# An antibody Fv against a Heliorestis LysR-family regulator

The binder covers a mostly helical surface of a LysR-family transcriptional regulator from Heliorestis, where exposed leucines lie among lysines and glutamates. The target sequence may represent a single domain.

Target: MNFNQLKVFCLVAEVKSFSKAAKLAHLTQPAISSQIQSLESTLGATLFTRTSTGVYLTDAGQVAHHYIKKMLLIQEELNDQLRLHDQYLP

Starting heavy chain (HC) and light chain (LC): VH: QVQLKQSGPGLVAPSQSLSITCTVSGFSMEYTLFSWVRQPPGKGLEWLGVIIGEDDTDYNSALKSRLTISKDNSKSQVFLKMNSLQSEDTARYYCASRSLLVDGKNYWGQGTSVTVSA VL: DVLMTQSPLSLPVSLGDQASISCRSSQSLLLGNSYTYLEWYLQKPGQSPKLLIYKVSNRLSGVPNRFSGSGSGTDFTLKISRVEAEDLGVYYCFQSQYPIPTFGGGTKLEIK

Predicted complex (target, then binder):
């Protein structure tokens, strides 16, 4: 499990499309699908369901989305704090 | 710090085109939606369109034949072009951003007042 | 396109009153197990709109807890438990559940 997989998961969840997420991540659609499958294998759960009306989170997917968003927020806060630290260094 | 700074003309002749530039600073454009919204004087907000990534756009159904949204990531700029302006297109035009990864990271430009007069 | 209907259009209040603003969508915003992308904005005179509530009920950091959002499907509500002067302005609901997002018509919260 790595942060690129977590970002790809969130992109698919927010845009409800593997093809749009692939464009955003500068990846092919098979690559997006492979990263999602790898994440699902690691977490031991199916995170998305595909219907005739679109791509949606499963119940497990909603749980994962909630926590993964927190993980990405913490990563962003780390990066922000390191930039502020450099700014204040004598 | 974080800023969406807008530029563009304030007065436009009828049937001419509007072009507004939204310059982004203080945050990454990666995994960010950029939208355009307008507000006629004394009226509500009207969503115009969005750009996701480099060229994935959606537009207001009633206006899509007249709208083009684009961006240049190397210049941190997002663009709105609107053709064939008429008096009912007089409005304040906003750019806005939304993070696809972090909830609540939603920023708005200051708005560009556009008047269409003969 | 999804029509977002707000009521009332104008809501005169005294400071300290409870305020309740309704937003109704012409189509359900409940699509599968996904989050409902329904937001509330406040626009004060001369200012850009500012996000208050995202995904129906989540307050943005810094928004006072006197603001609460609720609802599901087609009916959504923003409540302000005790209106303060800084809460005055025009409130908009906004859906981005469908490919073409839409705003409600606005509700002006103003002093009696």
């Amino acid at each position: 499990m790595n942060f690129n997989q977590l970002k790809v998961f969130c992109l698919v969840a927010e845009v409800k499309s593997f093809s749009k997420a692939a464009k955003l991540a500068h990846l092919t659609q098979p690559a997006i699908s492979s990263q999602i499958q790898s994440l699902e294998s690691t977490l031991g759960a199916t995170l998305f369901t595909r219907t005739s009306t679109g791509v949606y989170l499963t119940d497990a997917g909603q749980v994962a989305h909630h926590y993964i968003k927190k993980m990405l927020l913490i990563q962003e806060e780390l990066n922000d704090q390191l930039r502020l630290h450099d700014q204040y260094l004598p | 710090q974080v800023q969406l700074k807008q530029s563009g003309p304030g007065l436009v002749a009828p049937s001419q085109s509007l072009s507004i530039t939204c310059t982004v600073s203080g945050f990454s454009m990666e995994y960010t939606l950029f939208s355009w919204v307008r507000q006629p004087p004394g009226k509500g907000l009207e969503w115009l369109g969005v750009i996701i990534g480099e060229d994935d756009t959606d537009y207001n159904s009633a206006l899509k034949s007249r709208l083009t949204i684009s961006k240049d990531n190397s210049k941190s700029q997002v663009f709105l072009k609107m053709n064939s302006l008429q008096s009912e297109d007089t409005a304040r035009y906003y750019c806005a951003s939304r993070s696809l990864l972090v909830d609540g990271k939603n920023y708005w430009g200051q708005g560009t007042s556009v008047t269409v007069s003969a | 396109d999804v029509l977002m209907t707000q009521s009332p259009l104008s809501l005169p209040v005294s400071l300290g009153d409870q305020a309740s603003i309704s937003c109704r969508s012409s189509q359900s915003l409940l699509l599968g197990n996904s989050y409902t992308y329904l937001e509330w904005y406040l626009q004060k005179p001369g200012q850009s709109p500012k996000l208050l509530i995202y995904k129906v009920s989540n307050r943005l950091s810094g928004v006072p807890n006197r603001f609460s959002g609720s609802g599901s499907g087609t009916d959504f509500t923003l409540k302000i438990s005790r209106v303060e002067a800084e809460d005055l302005g025009v409130y908009y609901c906004f859906q981005s559940q469908y490919p073409i997002p839409t705003f409600g018509g606005g509700t002006k919260l103003e002093i009696k």

Numbering runs sequentially along each chain, and residues without an HC or LC label belong to the target. Initially the HC lies across L11, L24, K69 and L72, while the LC meets E14, K16, Y56 and H65. All structures and changes in binding come from computation, not experiment. Each candidate is compared with the parent, the best design so far.

## HC L to A at position 101; LC L to F at 31, Y to F at 35, K to L at 55

HC L101 rests against K7, L11 and L72. LC L31 touches Y56, LC Y35 touches H65, and LC K55 forms a salt bridge with E14.

The candidate is a far poorer predicted binder, with no reliable pose. Losing both hydrophobic bulk and a charge pair may explain this, though the substitutions cannot be separated.

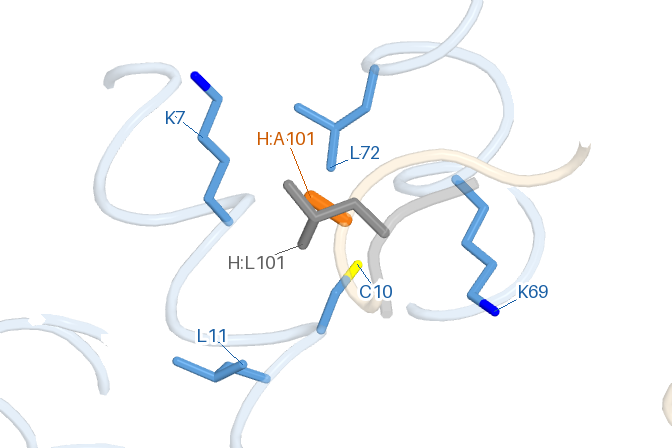
HC L to A at position 101 near L11 and L72, with the old side chain gray, the new one orange and target residues blue. Each close-up shows one of several predicted models, with close polar atoms joined by dashes; the discussion ignores those that don't recur across predictions.

## HC Y to V at position 31, L to F at 101, V to E at 102; LC S to G at 34

HC Y31 and HC L101 both contact L11. HC V102 only grazes K69, L73 and E76, and LC S34 is similarly peripheral.

This combination ranks far worse and cannot be placed with confidence. The phenylalanine may fit poorly, or the glutamate may repel E76.

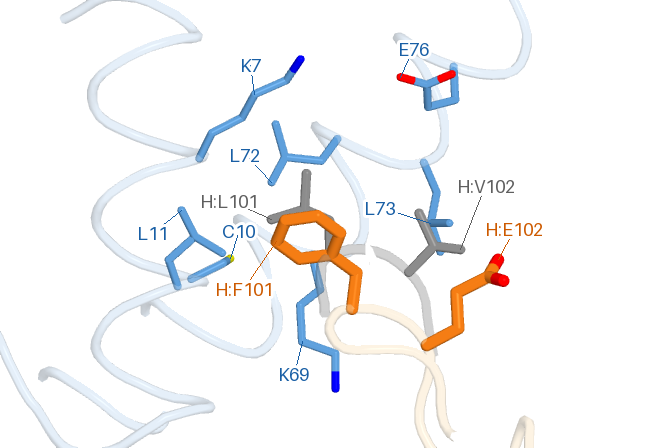
HC L to F at position 101 and V to E at 102, with L11, L72 and E76.

## HC D to R at position 56; LC S to T at 34

HC D56 lies against K20, while LC S34 brushes K16, Y56, L57 and Q62.

The predicted loss is large, and the pose uncertain. Arginine beside a lysine suggests charge repulsion, although the threonine may contribute.

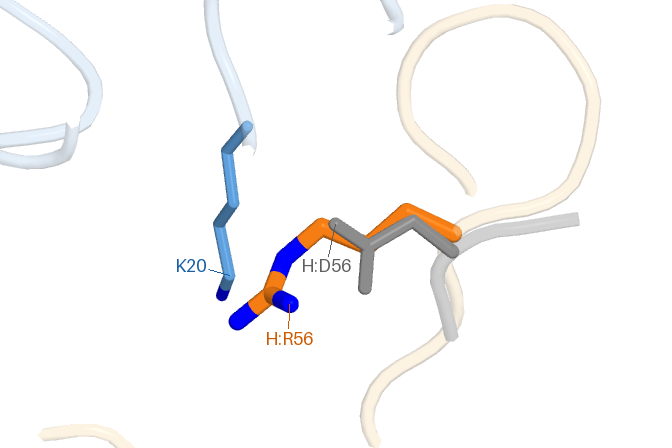
HC D to R at position 56, overlaid on the parent's pose beside K20.

## HC L to T at position 101; LC Y to R at 37

HC L101 contacts K7, L11 and L72. LC Y37 hydrogen-bonds to E14 and leans on K16.

The pair is predicted to impair binding. HC T101 keeps K7 and L72 but loses L11, and LC R37 gains a salt bridge to E14 as LC K55 loses its own. Hydrophobic contact thus seems to shrink with no net gain in charge pairing.

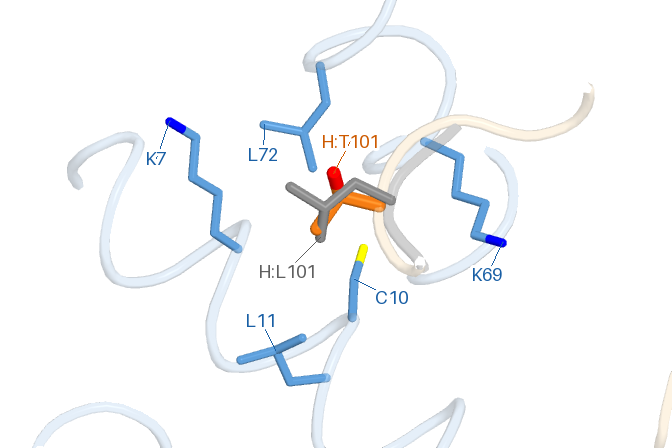
HC L to T at position 101, with K7, L11 and L72.

## HC Y to F at position 31, I to Y at 52, D to N at 58; LC Y to L at 35

HC Y31 touches L11, HC I52 touches L24, and HC D58 pairs with K20. LC Y35 sits against H65.

The candidate ranks far worse, without a dependable pose. Crowding at L24 and the removal of a charge facing K20 are both plausible causes.

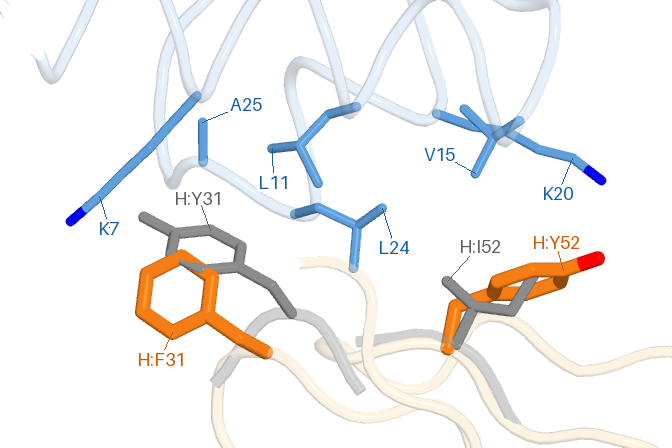
HC Y to F at position 31 and I to Y at 52, overlaid on the parent's pose near L11 and L24.

## HC Y to R at position 31; LC Y to W at 35

These tyrosines contact L11 and H65, respectively.

Replacing them brings a large predicted loss and no trustworthy pose. Arginine may suit the leucine surface poorly, or tryptophan may be too bulky beside H65.

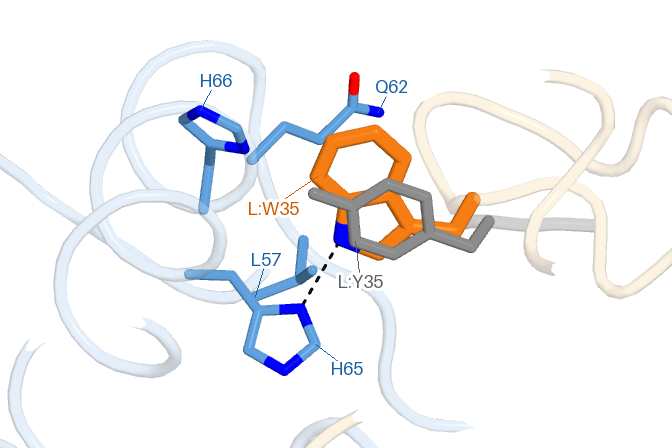
LC Y to W at position 35, with L57, Q62 and H65.

## HC L to E at position 100, L to V at 101, K to G at 105; LC L to D at 31

HC L100 covers L11, V15 and L24, and HC L101 extends that cover to L72. HC K105 pairs with E76, and LC L31 touches Y56.

This is a much poorer predicted binder, and its placement is unresolved. Two acids replace leucines and a salt bridge partner disappears, any of which could be costly.

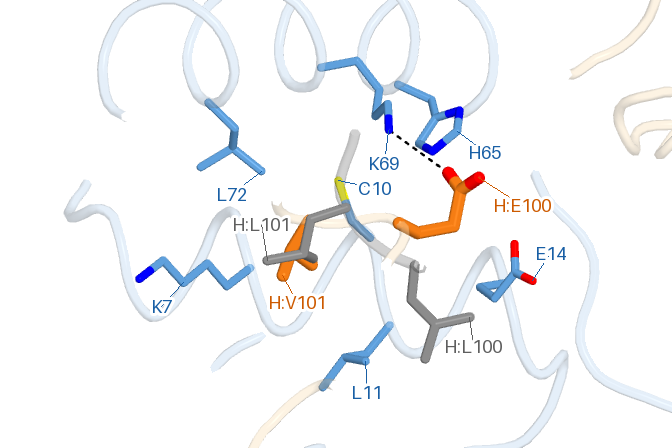
HC L to E at position 100 and L to V at 101, with L11, E14 and K69.

## HC L to E at position 100, L to V at 101; LC S to Y at 34, Y to D at 37

The two HC leucines share L11. LC S34 makes only glancing contacts, while LC Y37 hydrogen-bonds to E14.

The set ranks far worse and yields no convincing pose. Both new acids would sit near E14, so repulsion may compound the loss of hydrophobic packing.

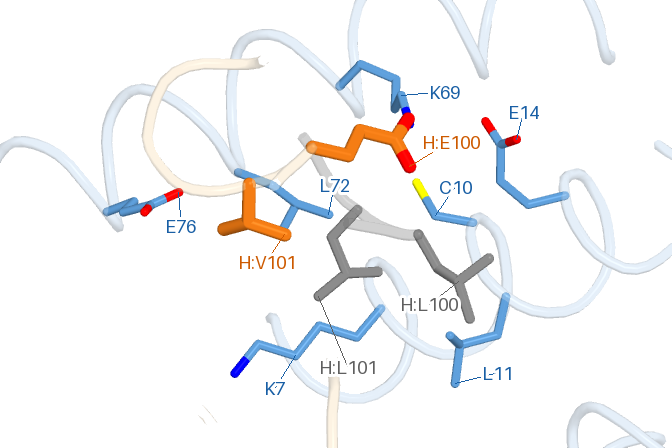
HC L to E at position 100 and L to V at 101, overlaid on the parent's pose near L11 and E14.

## HC L to K at position 100

HC L100 packs against L11, V15 and L24, and its backbone hydrogen-bonds to K69.

This substitution alone is predicted to impair binding severely, leaving no credible pose. Since glutamate also appears here only in poorer candidates, the patch probably resists burying a charge of either sign.

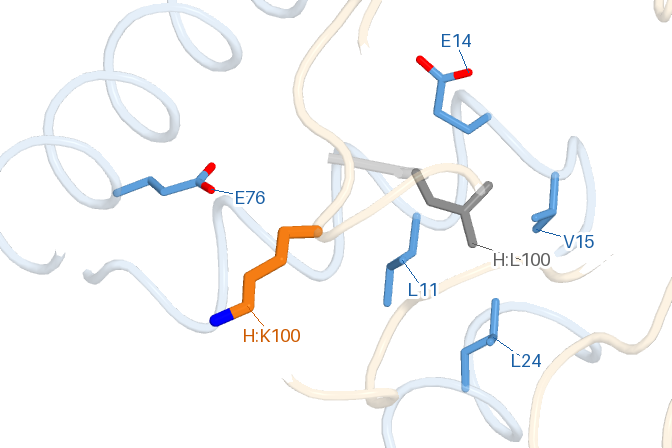
HC L to K at position 100, overlaid on the parent's pose near L11, V15 and L24.

## LC Y to R at position 37, Q to E at 97

LC Y37 contacts E14 and K16, and LC Q97 hydrogen-bonds to K16 through its backbone.

The candidate ranks better and becomes the parent. LC R37 forms a salt bridge with E14 and hydrogen-bonds to its backbone, while LC E97 only skims K16. Elsewhere, HC D55 gains a salt bridge to K23. Improved charge matching is a likely reason, but arginine also appeared in a poorer candidate, and neither substitution is tested alone.

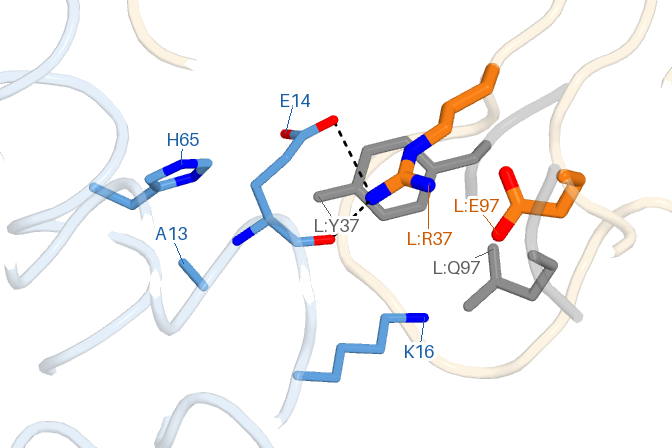
LC Y to R at position 37 and Q to E at 97, with E14 and K16.

## HC I to K at position 52

HC I52 rests on L24.

The result is a large predicted loss, with no reliable placement. Lysine would put a charge against leucine and close to K20. Together with the earlier tyrosine candidate, this suggests a preference for a compact nonpolar side chain.

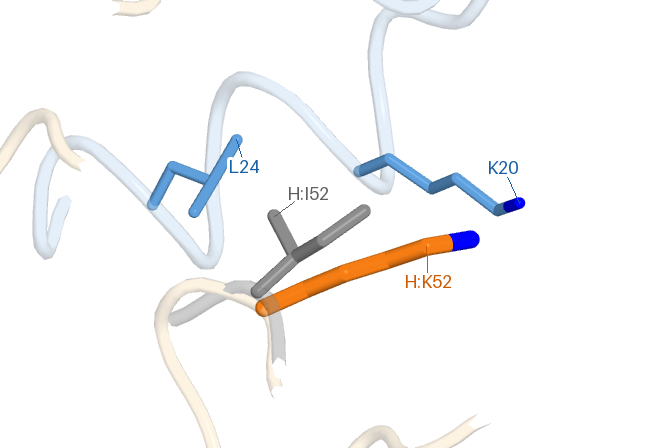
HC I to K at position 52, overlaid on the parent's pose near K20 and L24.

## HC Y to R at position 31, D to S at 55, D to E at 56; LC S to N at 34

In this parent, HC Y31 contacts L11 and A25, HC D55 pairs with K23, HC D56 grazes K20, and LC S34 touches Q62.

The candidate is a poorer predicted binder, and its pose shifts. HC R31 pairs with E76 but approaches the like-charged K7. HC E56 lies against K23 and L24, HC S55 has no stable partner, and LC N34 still touches Q62. HC L101 leaves K7 and L11, which may outweigh the new contacts.

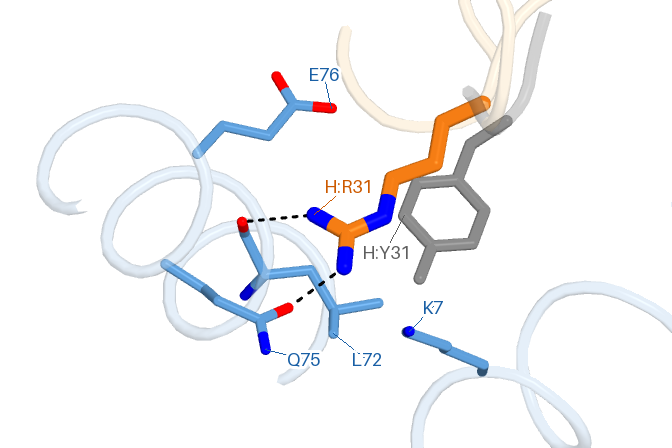
HC Y to R at position 31 near K7, L72 and E76, with the parent overlaid on the new pose.

## HC L to F at position 100; LC R to S at 37

HC L100 contacts L11, and LC R37 holds E14 by both side chain and backbone.

The pair ranks far worse. HC F100 reaches L11, E14 and L24, but LC S37 makes no lasting contact, and HC R98 also loses a salt bridge to E14. The loss of both E14 partners may be responsible, though the ring could also fit badly.

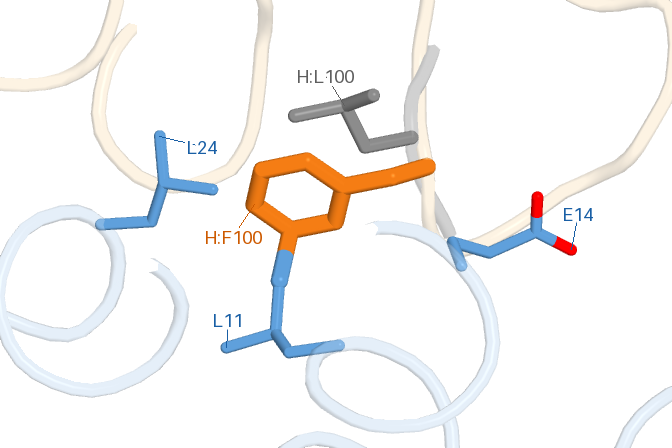
HC L to F at position 100, with L11, E14 and L24.

## HC V to Y at position 102

HC V102 touches L73.

The substitution is predicted to improve binding and is carried forward. HC Y102 spreads across L72, L73 and E76. The gain belongs to this one change, probably because the ring covers helix surface that valine is too short to reach.

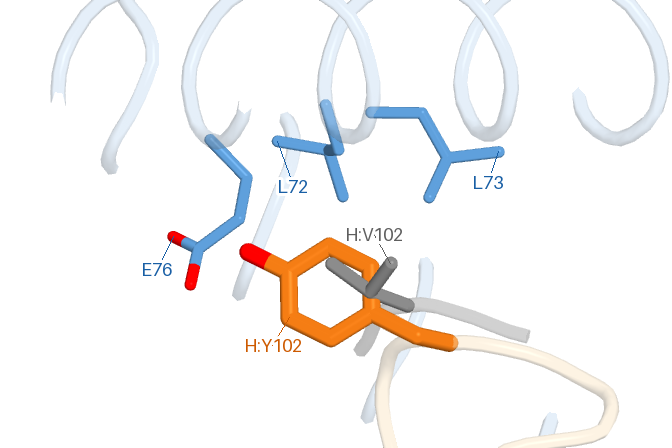
HC V to Y at position 102, with L72, L73 and E76.

## HC E to D at position 54; LC N to G at 33, Y to L at 35, P to S at 101

LC N33 lies against Y56, while LC Y35 contacts L57 and hydrogen-bonds to the A13 backbone. HC E54 and LC P101 have no steady partners.

The candidate is a better predicted binder, so all four substitutions enter the parent. LC L35 packs against A13 and H65, and HC L100 regains its backbone hydrogen bond to K69. HC D54 and LC G33 merely brush H26 and Y56, respectively, and LC S101 stays clear. The leucine may seat the loop better, but it also occurred in an earlier, much poorer candidate and is never isolated.

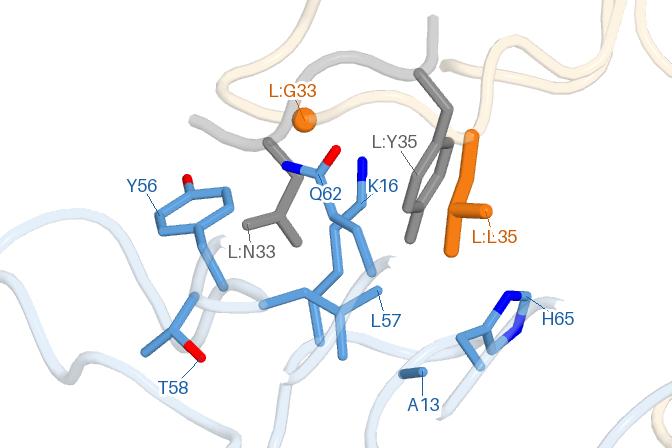
LC Y to L at position 35 and N to G at 33, with A13, Y56 and H65.

## HC T to Y at position 32

HC T32 has no consistent target contact.

The change gives a predicted loss. Tyrosine makes no steady contact either, yet HC L100 and HC L101 both lose their backbone hydrogen bonds to K69. The larger side chain may disturb their loop indirectly.

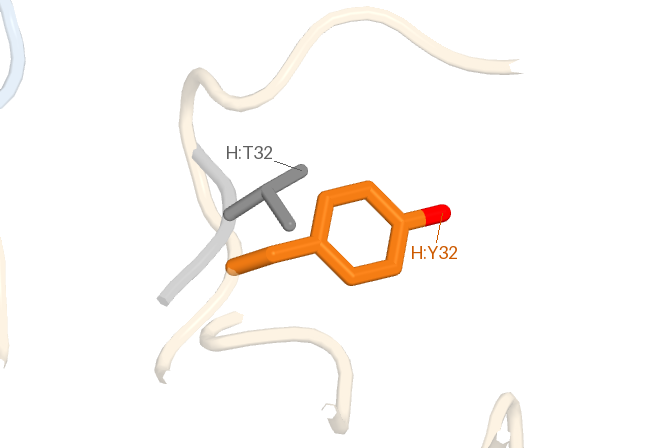
HC T to Y at position 32, with no target residue close enough to draw.

## LC L to A at position 31

LC L31 now only skims K16 and Y56.

The candidate ranks about the same, and the parent stays. Alanine has no stable contact, and two HC contacts with K69 drop out. The leucine apparently contributes little in this setting.

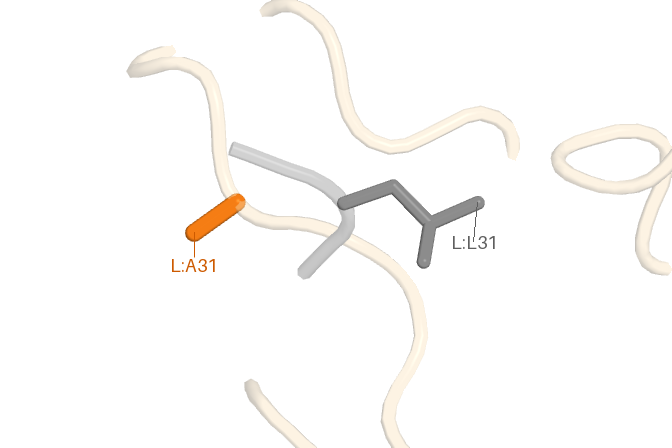
LC L to A at position 31, with the parent overlaid on the new pose and no target residue close enough to draw.

## HC T to P at position 57, Y to V at 102; LC G to Y at 32, L to Y at 35

HC Y102 covers L72, L73 and E76, and LC L35 contacts A13 and H65. LC G32 grazes Y56, while HC T57 has no steady partner.

The predicted loss is large. HC V102 no longer reaches E76, LC Y35 and HC P57 lack stable contacts, and LC Y32 packs against Y56. Both backbone hydrogen bonds to K69 vanish, as does a salt bridge between HC D56 and K20. Reversing two retained substitutions probably contributes, and proline may also distort its loop.

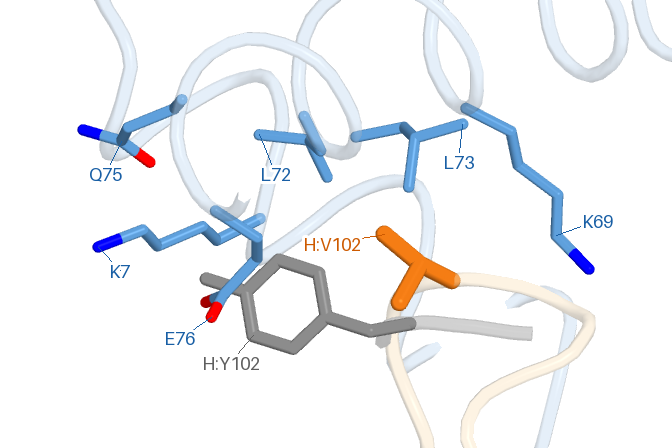
HC Y to V at position 102, with L72, L73 and E76.

## The final design

The best design carries HC D54 and Y102 with LC G33, L35, R37, E97 and S101. It is a far better predicted binder than the start, with moderate confidence in the modelled interface.

Final sequences: VH: QVQLKQSGPGLVAPSQSLSITCTVSGFSMEYTLFSWVRQPPGKGLEWLGVIIGDDDTDYNSALKSRLTISKDNSKSQVFLKMNSLQSEDTARYYCASRSLLYDGKNYWGQGTSVTVSA VL: DVLMTQSPLSLPVSLGDQASISCRSSQSLLLGGSLTRLEWYLQKPGQSPKLLIYKVSNRLSGVPNRFSGSGSGTDFTLKISRVEAEDLGVYYCFQSEYPISTFGGGTKLEIK

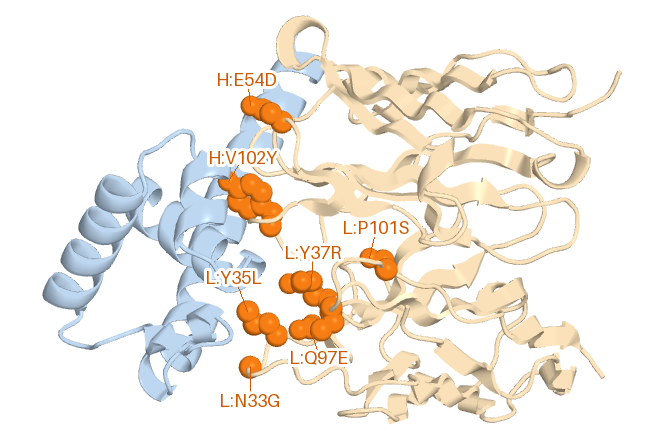
The final complex, with the target pale blue, the binder pale orange and side chains that differ from the start as orange spheres.

## What this target wants

The predictions favor a hydrophobic center. HC L100, L101, I52 and Y31 cover the patch around L11 and L24, and the backbones of the two HC leucines hydrogen-bond to K69. An aromatic ring at HC 102 extends coverage over L72 and L73, the only gain traced to a single substitution. Leucine at LC 35 fits against A13 and H65, on less direct evidence.

Around that center, the predictions favor complementary charges. In the final model, LC R37 and LC K55 pair with E14, and HC K105 with D80. The acids HC D55, HC D56, HC D103 and LC E97 meet K23, K20, K69 and K16, respectively.

They argue most clearly against lysine at HC 52 or 100 and tyrosine at HC 32. Replacing HC L101 or HC Y31, or leaving E14 without a basic partner, also looks unfavorable, although those changes appear only in combinations.